The target is NusG, a bacterial transcription antitermination protein. Its sequence is: MARQINTGERNWYAIHTYAGYEDNVARNLKQRIQSLAKEDKIFNVIVPKEKKIKIRGGKRETIEEKIYPGYVLVEMIVTDDSWYVVRNTPSVTGFIGAGTIPTPLSKEEVDSLMKRMGWSV

The starting design is a minibinder of 93 residues: SRRETAAEGIRRLMRLLRRLERAEARGASRAEIDRLRAEGRRILRRLSEAIDREPVSSPDFALNFHRFLVLSAQIKAGKVDFAALKRQYNAFQ

Predicted structure:
């Protein structure tokens, strides 16, 4: 367990990835959560996207744009083993935090992200 | 007061973090450290507001948001880790 940061609370975290690999990371992490039975510690995995309607050739298309390239959001309780599952997912470069210690997103940061994605809280 | 841009807020917060690191390194009093951290939280709040005003379509948005998250993490940490800050701050593609 990281010192000074986590007390076993459920928080949102920003996970940095190689650009362009966000969806791969999310898929692989979801698969690893199931295979390693970590559903009790890692609850949501989200690639931040915004849906937009574009008119192309006179037809309407729904597209998804990534809001924050290079990021995957994970809601989790950080323990040594849940941290390890996330960190060792291919193409993850690390958690955003001071040193190796994950820093949870603040309520304000979470609210802002969810609003931009069109999620209600 | 006049509205601060995200870029201005990022620079201000970076300068505050350097002051905080130096104060920590010289063993500054808890009162001084607490004052610097409170100032940092105020700067961070204003930066968050500036980020919220910035259009997602702006060419600098992703970079500014990345830097905001990295600096926010350092403000919230118990001790500034400037090596991690430099590494993460510069890791944007």
């Amino acid at each position: 367990m990281a010192r000074q940061i986590n007390t076993g609370e459920r928080n949102w975290y920003a996970i940095h990835t190689y650009a362009g690999y966000e969806d791969n990371v999310a898929r692989n992490l979801k698969q690893r959560i199931q295979s390693l039975a970590k559903e009790d510690k890692i609850f949501n995995v989200i690639v931040p996207k915004e849906k937009k309607i574009k008119i192309r050739g006179g037809k309407r298309e729904t597209i998804e744009e990534k809001i924050y390239p290079g990021y995957v959001l994970v809601e989790m309780i950080v323990t040594d083993d849940s941290w390890y599952v996330v960190r060792n997912t291919p193409s993850v470069t690390g958690f955003i935090g001071a040193g190796t210690i994950p820093t949870p997103l603040s309520k304000e940061e979470v609210d802002s992200l969810m609003k931009r994605m069109g999620w209600s809280v | 007061s006049r509205r601060e841009t995200a870029a201005e807020g990022i620079r201000r917060l970076m300068r505050l973090l350097r002051r905080l690191e130096r104060a920590e390194a010289r063993g500054a009093s808890r009162a001084e450290i607490d004052r610097l951290r409170a100032e940092g939280r105020r700067i961070l709040r204003r930066l968050s507001e500036a980020i919220d005003r910035e259009p997602v379509s702006s060419p600098d948005f992703a970079l500014n948001f990345h830097r905001f998250l990295v600096l926010s993490a350092q403000i919230k940490a118990g001790k500034v880790d400037f090596a991690a800050l430099k590494r993460q701050y510069n890791a944007f593609q």

The site on the target spans a helix carrying E109, S112, L113 and R116, strands carrying H16, E50, K52 and Y71, and loops that include I67 to P69 and I96 to S106. All structures and binding effects described here are computed, and none has been measured. Substitutions are always in the binder.

## Variant 1

Q: In helix 2, D52 hydrogen-bonds to target S112 and, through its backbone, to target R116. What does D52->M do?

A: Predicted affinity falls, and the binder cannot be placed confidently. In this setting, methionine may not make up for the lost side-chain bond.

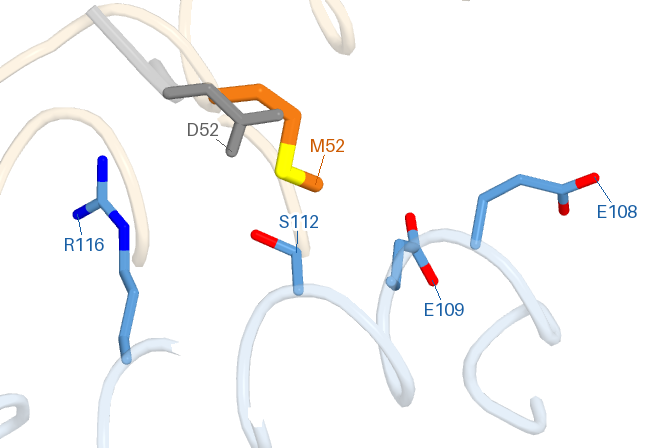
D52->M, with the old side chain gray, the new one orange, and target E108, E109, S112 and R116 blue. Only one of the repeated predictions is pictured each time, with dashes for its possible hydrogen bonds; the text follows the consensus of the predictions, so the two can differ.

## Variant 2

Q: F65, in helix 3, rests against target Y68 and L113. How does F65->I fare?

A: It scores below the starting design, with an uncertain binding mode. The smaller, branched isoleucine probably cannot fill the ring's space.

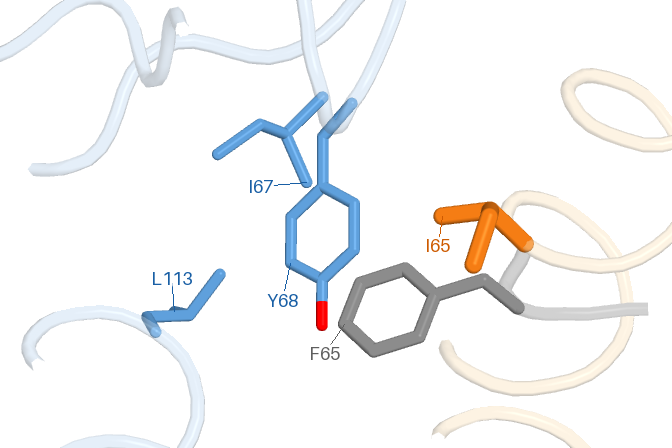
F65->I beside target I67, Y68 and L113.

## Variant 3

Q: Q88, in helix 4, hydrogen-bonds to the backbone of target G97. What follows from Q88->A?

A: The predicted effect is strongly negative, and no reliable complex emerges. Alanine's side chain cannot make that bond, which may anchor helix 4 to the loop.

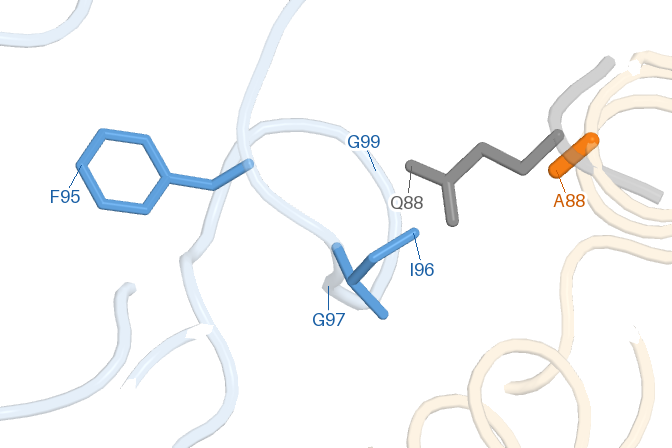
Q88->A near target F95, I96, G97 and G99.

## Variant 4

Q: A62, in helix 3, lies against target P69. What about A62->N?

A: It is predicted to be harmful, and the binder's position is uncertain. A larger, polar side chain may fit poorly against the proline ring.

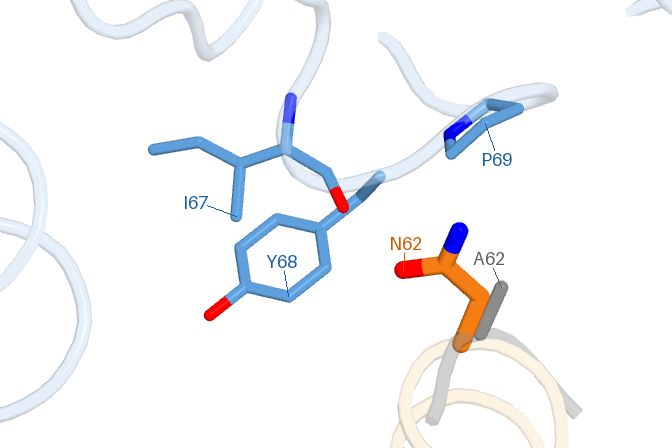
A62->N with target I67, Y68 and P69.

## Variant 5

Q: H66, in helix 3, packs against and hydrogen-bonds to target Y71, while terminal Q93 grazes target A19. How does H66->S/Q93->M compare?

A: It scores far below the starting design, without a dependable structure. Serine may be too short to reach the tyrosine, though neither substitution is tested alone.

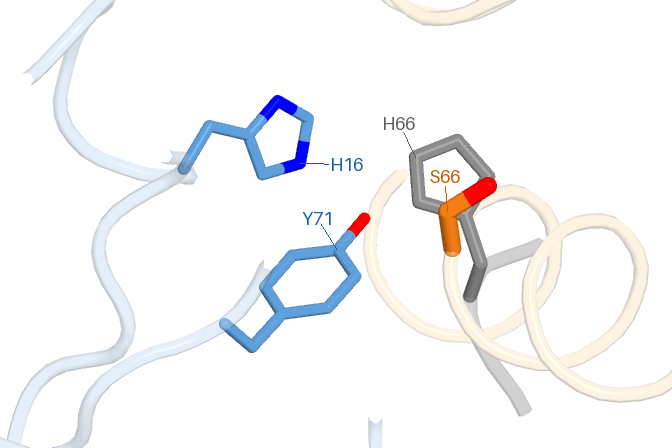
H66->S with target H16 and Y71.

## Variant 6

Q: D52 bonds to target S112 and R116, and Q88 to target G97. What happens with D52->E/Q88->D?

A: The pair is predicted to be deleterious, and its contacts are unresolved. Aspartate lacks glutamine's reach and hydrogen-bond donor, a plausible cause, but either change could contribute.

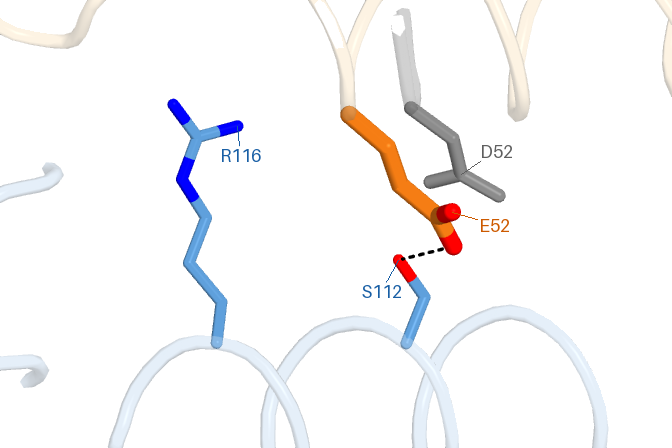
D52->E beside target S112 and R116.

## Variant 7

Q: A73, in helix 3, sits against target G97 and T103. What is the effect of A73->L?

A: Predicted affinity falls sharply, and no clear binding mode remains. The helix probably approaches this loop too closely to admit leucine.

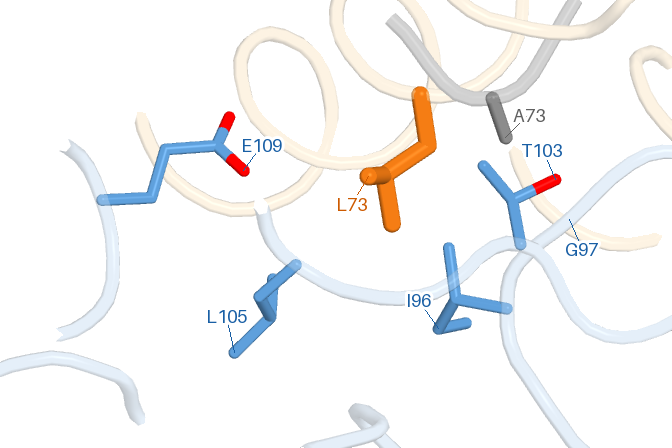
A73->L among target I96, G97, T103, L105 and E109.

## Variant 8

Q: The backbone of I51, in helix 2, bonds to target R116, and V70, in helix 3, brushes target I96. What does I51->A/V70->S do?

A: It is predicted to be very harmful, leaving the placement in doubt. Those contacts explain little; trimming both hydrophobic side chains may loosen the binder's own fold.

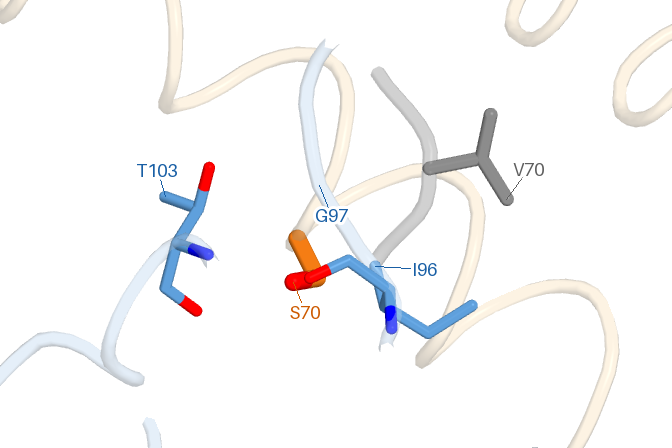
V70->S, laid onto the earlier design's pose, near target I96, G97 and T103.

## Variant 9

Q: Loop residue D81 touches target A98 and G99, bonding to the latter's backbone, while F92, near the binder's end, skims target P69. How does D81->T/F92->L fare?

A: The predicted effect is strongly negative, with no trustworthy pose. Altered loop contacts or poorer internal packing could be responsible; the pair does not separate them.

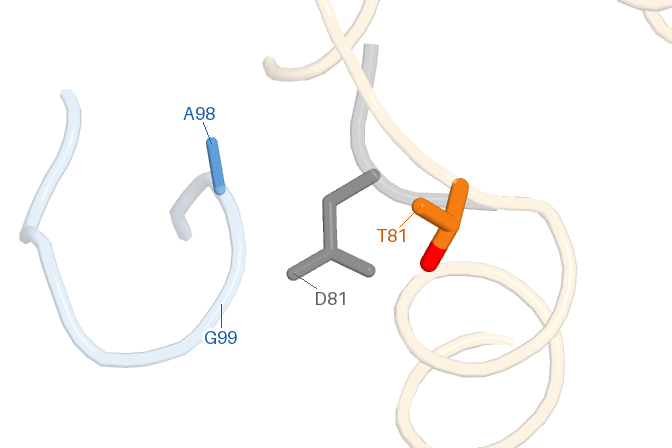
D81->T beside target A98 and G99.

## Variant 10

Q: D52 bonds to target S112 and R116, and loop residue A91 just reaches target H16. What comes of D52->E/A91->E?

A: It is predicted to be neutral, so the starting design remains the best so far. E52 keeps the backbone bond but loses the one to target S112, while E91 packs against target H16. The changes may each be minor, or may cancel.

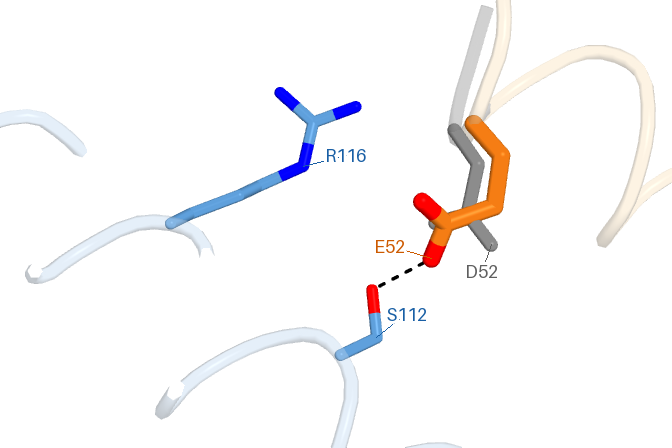
D52->E with target S112 and R116.

## Variant 11

Q: Loop residue V56 leans on target I67 and R116, and Q74, in helix 3, on target A98. What does V56->S/Q74->W do?

A: Predicted affinity rises, and both substitutions are carried forward. S56 hydrogen-bonds to target E50, and W74 covers target A98 and G99, although binder D81 loses its bond to that glycine. A hydroxyl suits the nearby carboxylate, and a broad ring suits a loop of small residues; either could supply the gain.

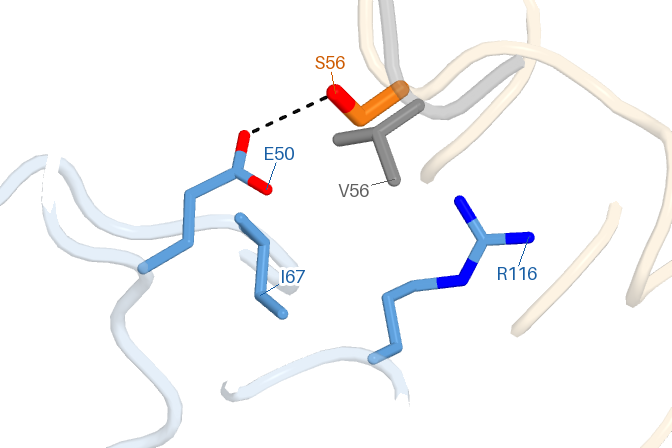
V56->S among target E50, I67 and R116.

## Variant 12

Q: In helix 3, F61 now rests on target R116, while L69 lightly touches target A14, I96 and L105. What about F61->Y/L69->N?

A: It scores far below the best design so far and cannot be positioned reliably. Both changes add polar groups, which may be costly to bury here.

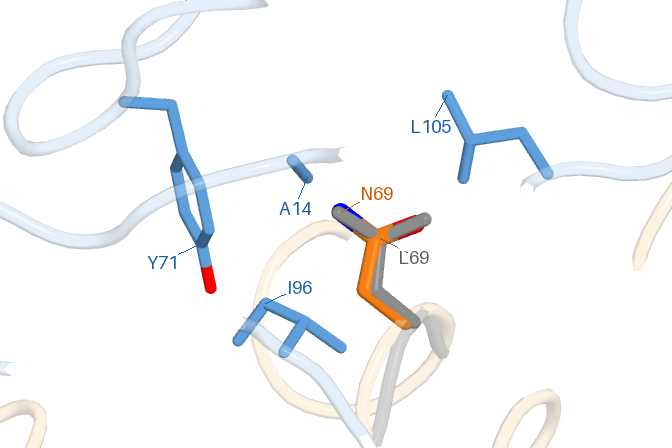
L69->N, laid onto the earlier design's pose, near target A14, Y71, I96 and L105.

## Variant 13

Q: D52 still bonds to target S112 and R116. What does D52->M do in the best design so far?

A: It is predicted to be strongly beneficial and is kept. M52 packs against target S112 and retains the backbone bond to target R116. Binder F65 gains contact with target Y71, while W74 loses contact with target G99.

The same substitution is predicted to be harmful in variant 1, so its effect depends on V56->S/Q74->W. Perhaps that pair settles the binder where a flexible, nonpolar side chain can lie along the target helix.

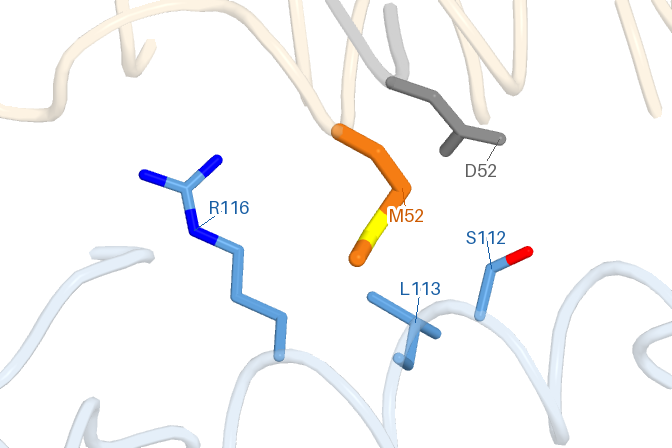
D52->M beside target S112, L113 and R116.

## Variant 14

Q: Binder F68, in helix 3, lies against target E109. How does F68->Y compare?

A: The predicted effect is positive, and the substitution is carried forward. Tyrosine preserves the packing and adds a hydrogen bond to target E109. This probably outweighs the loss of the backbone bond from binder I51 to target R116.

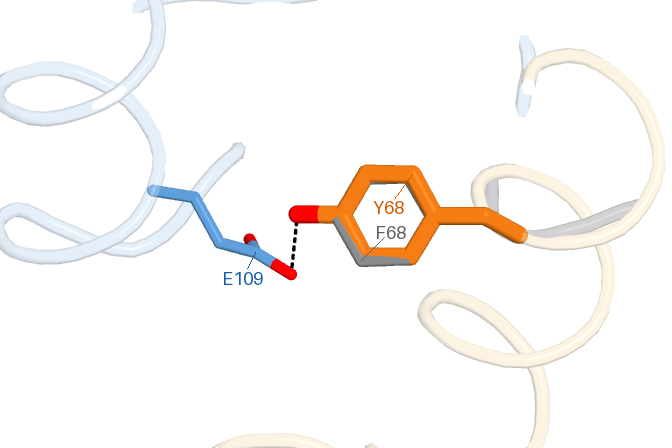
F68->Y with target E109.

## Variant 15

Q: F65 now nestles among target Y68, Y71 and L113. What follows from F65->L?

A: Predicted affinity falls steeply. Leucine still touches target Y68 and L113 but misses Y71. Neighboring contacts shift too: binder L69 moves from target Y71 to target Y68, and S56 loses a bond to target K52. The phenyl ring seems to span this hydrophobic patch better than an aliphatic side chain does.

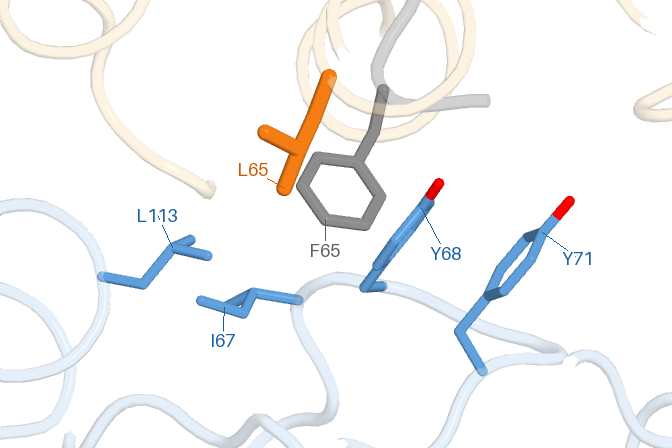
F65->L among target I67, Y68, Y71 and L113.

## Variant 16

Q: R53, in helix 2, grazes target R116, and loop residue E54 bonds to that arginine through its backbone. What happens with R53->Q/E54->I?

A: The pair is predicted to be highly deleterious. Its direct contacts are unchanged and do not explain this. The loop may shift, since S56 trades its bond to target K52 for one to R116, M52 leaves target L113, and F61 leaves target Y68.

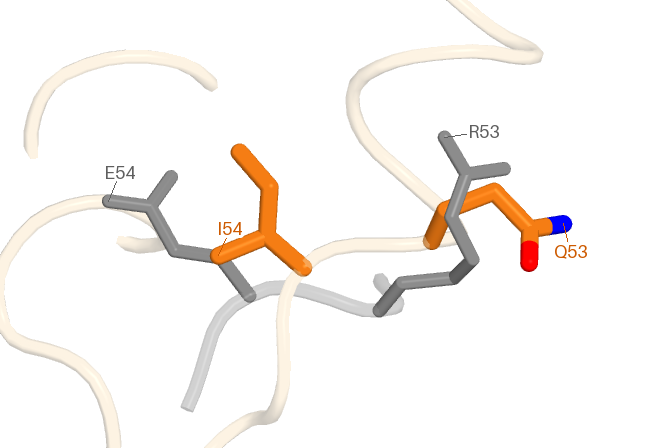
R53->Q/E54->I, with no target residue close enough to be drawn.

## Variant 17

Q: F65 contacts target Y68, Y71 and L113, while the binder's own Y68 packs against and bonds to target E109. How does F65->Y/Y68->N fare?

A: It scores far below the best design so far, with no convincing pose. A hydroxyl at 65 may be unwelcome in the hydrophobic patch, and asparagine at 68 gives up the ring. Their separate costs are unknown.

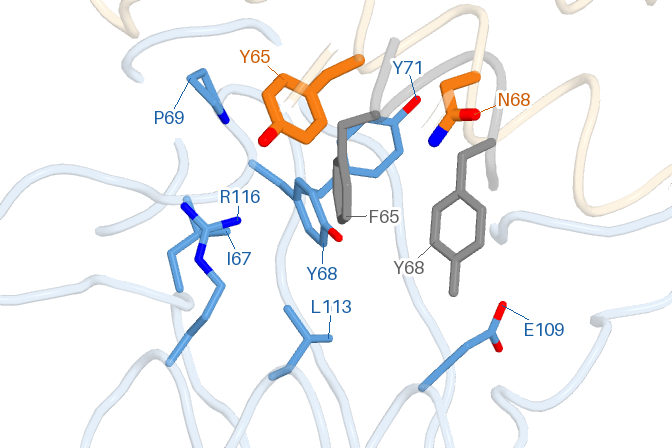
F65->Y/Y68->N with target I67, Y68, P69, Y71, E109, L113 and R116.

## Variant 18

Q: A73 still sits against target G97 and T103. What does A73->E do?

A: It is predicted to be very harmful. E73 hydrogen-bonds to the side chain and backbone of target T103, but M52, S56 and F61 lose contacts with target L113, K52 and Y68, respectively. As with leucine, extra bulk probably disturbs the fit, and new contacts do not repay the cost.

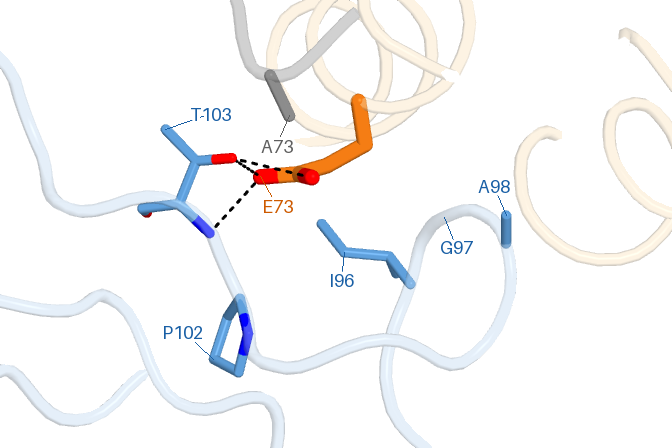
A73->E among target I96, G97, A98, P102 and T103.

## The resulting design

The best design overall carries D52->M/V56->S/F68->Y/Q74->W, and its predicted binding is far better than that of the start. Its sequence is: SRRETAAEGIRRLMRLLRRLERAEARGASRAEIDRLRAEGRRILRRLSEAIMREPSSSPDFALNFHRYLVLSAWIKAGKVDFAALKRQYNAFQ

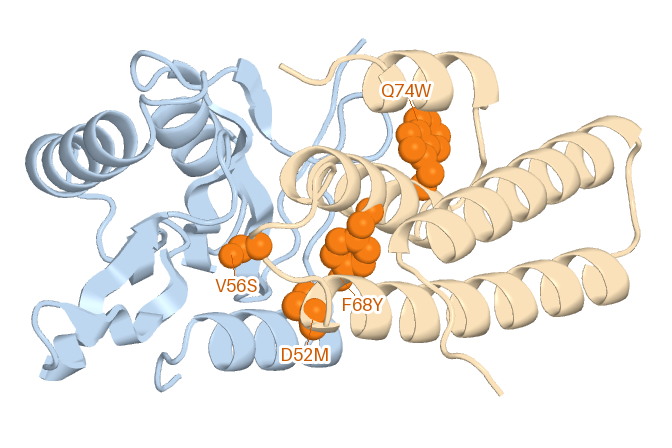
The whole final complex, with the target pale blue, the binder pale orange, and side chains that differ from the start as orange spheres.

## What this target wants from a binder

The predictions favor an interface built around helix 3, with nonpolar F61, F65 and L69 covering the patch formed by target I67, Y68, Y71, I96 and L113. Phenylalanine is preferred at 65, and small alanines at 62 and 73, where the helix meets the target loops.

Polar contacts surround this core in the modelled complex. Binder Y68, S72 and K76 converge on target E109, H66 bonds to target Y71, and Q88 holds the backbone of target G97. At the edges, the predictions favor serine at 56, facing target E50 and K52, together with tryptophan at 74, over target A98 and G99. With that pair present, they also favor methionine at 52, against target S112 and L113.

They disfavor enlarging 62 or 73, making 65 aliphatic, and removing the amide at 88. Paired substitutions also suggest caution about adding polarity to the core or changing residues that may support the binder's shape, even where their side chains hardly meet the target.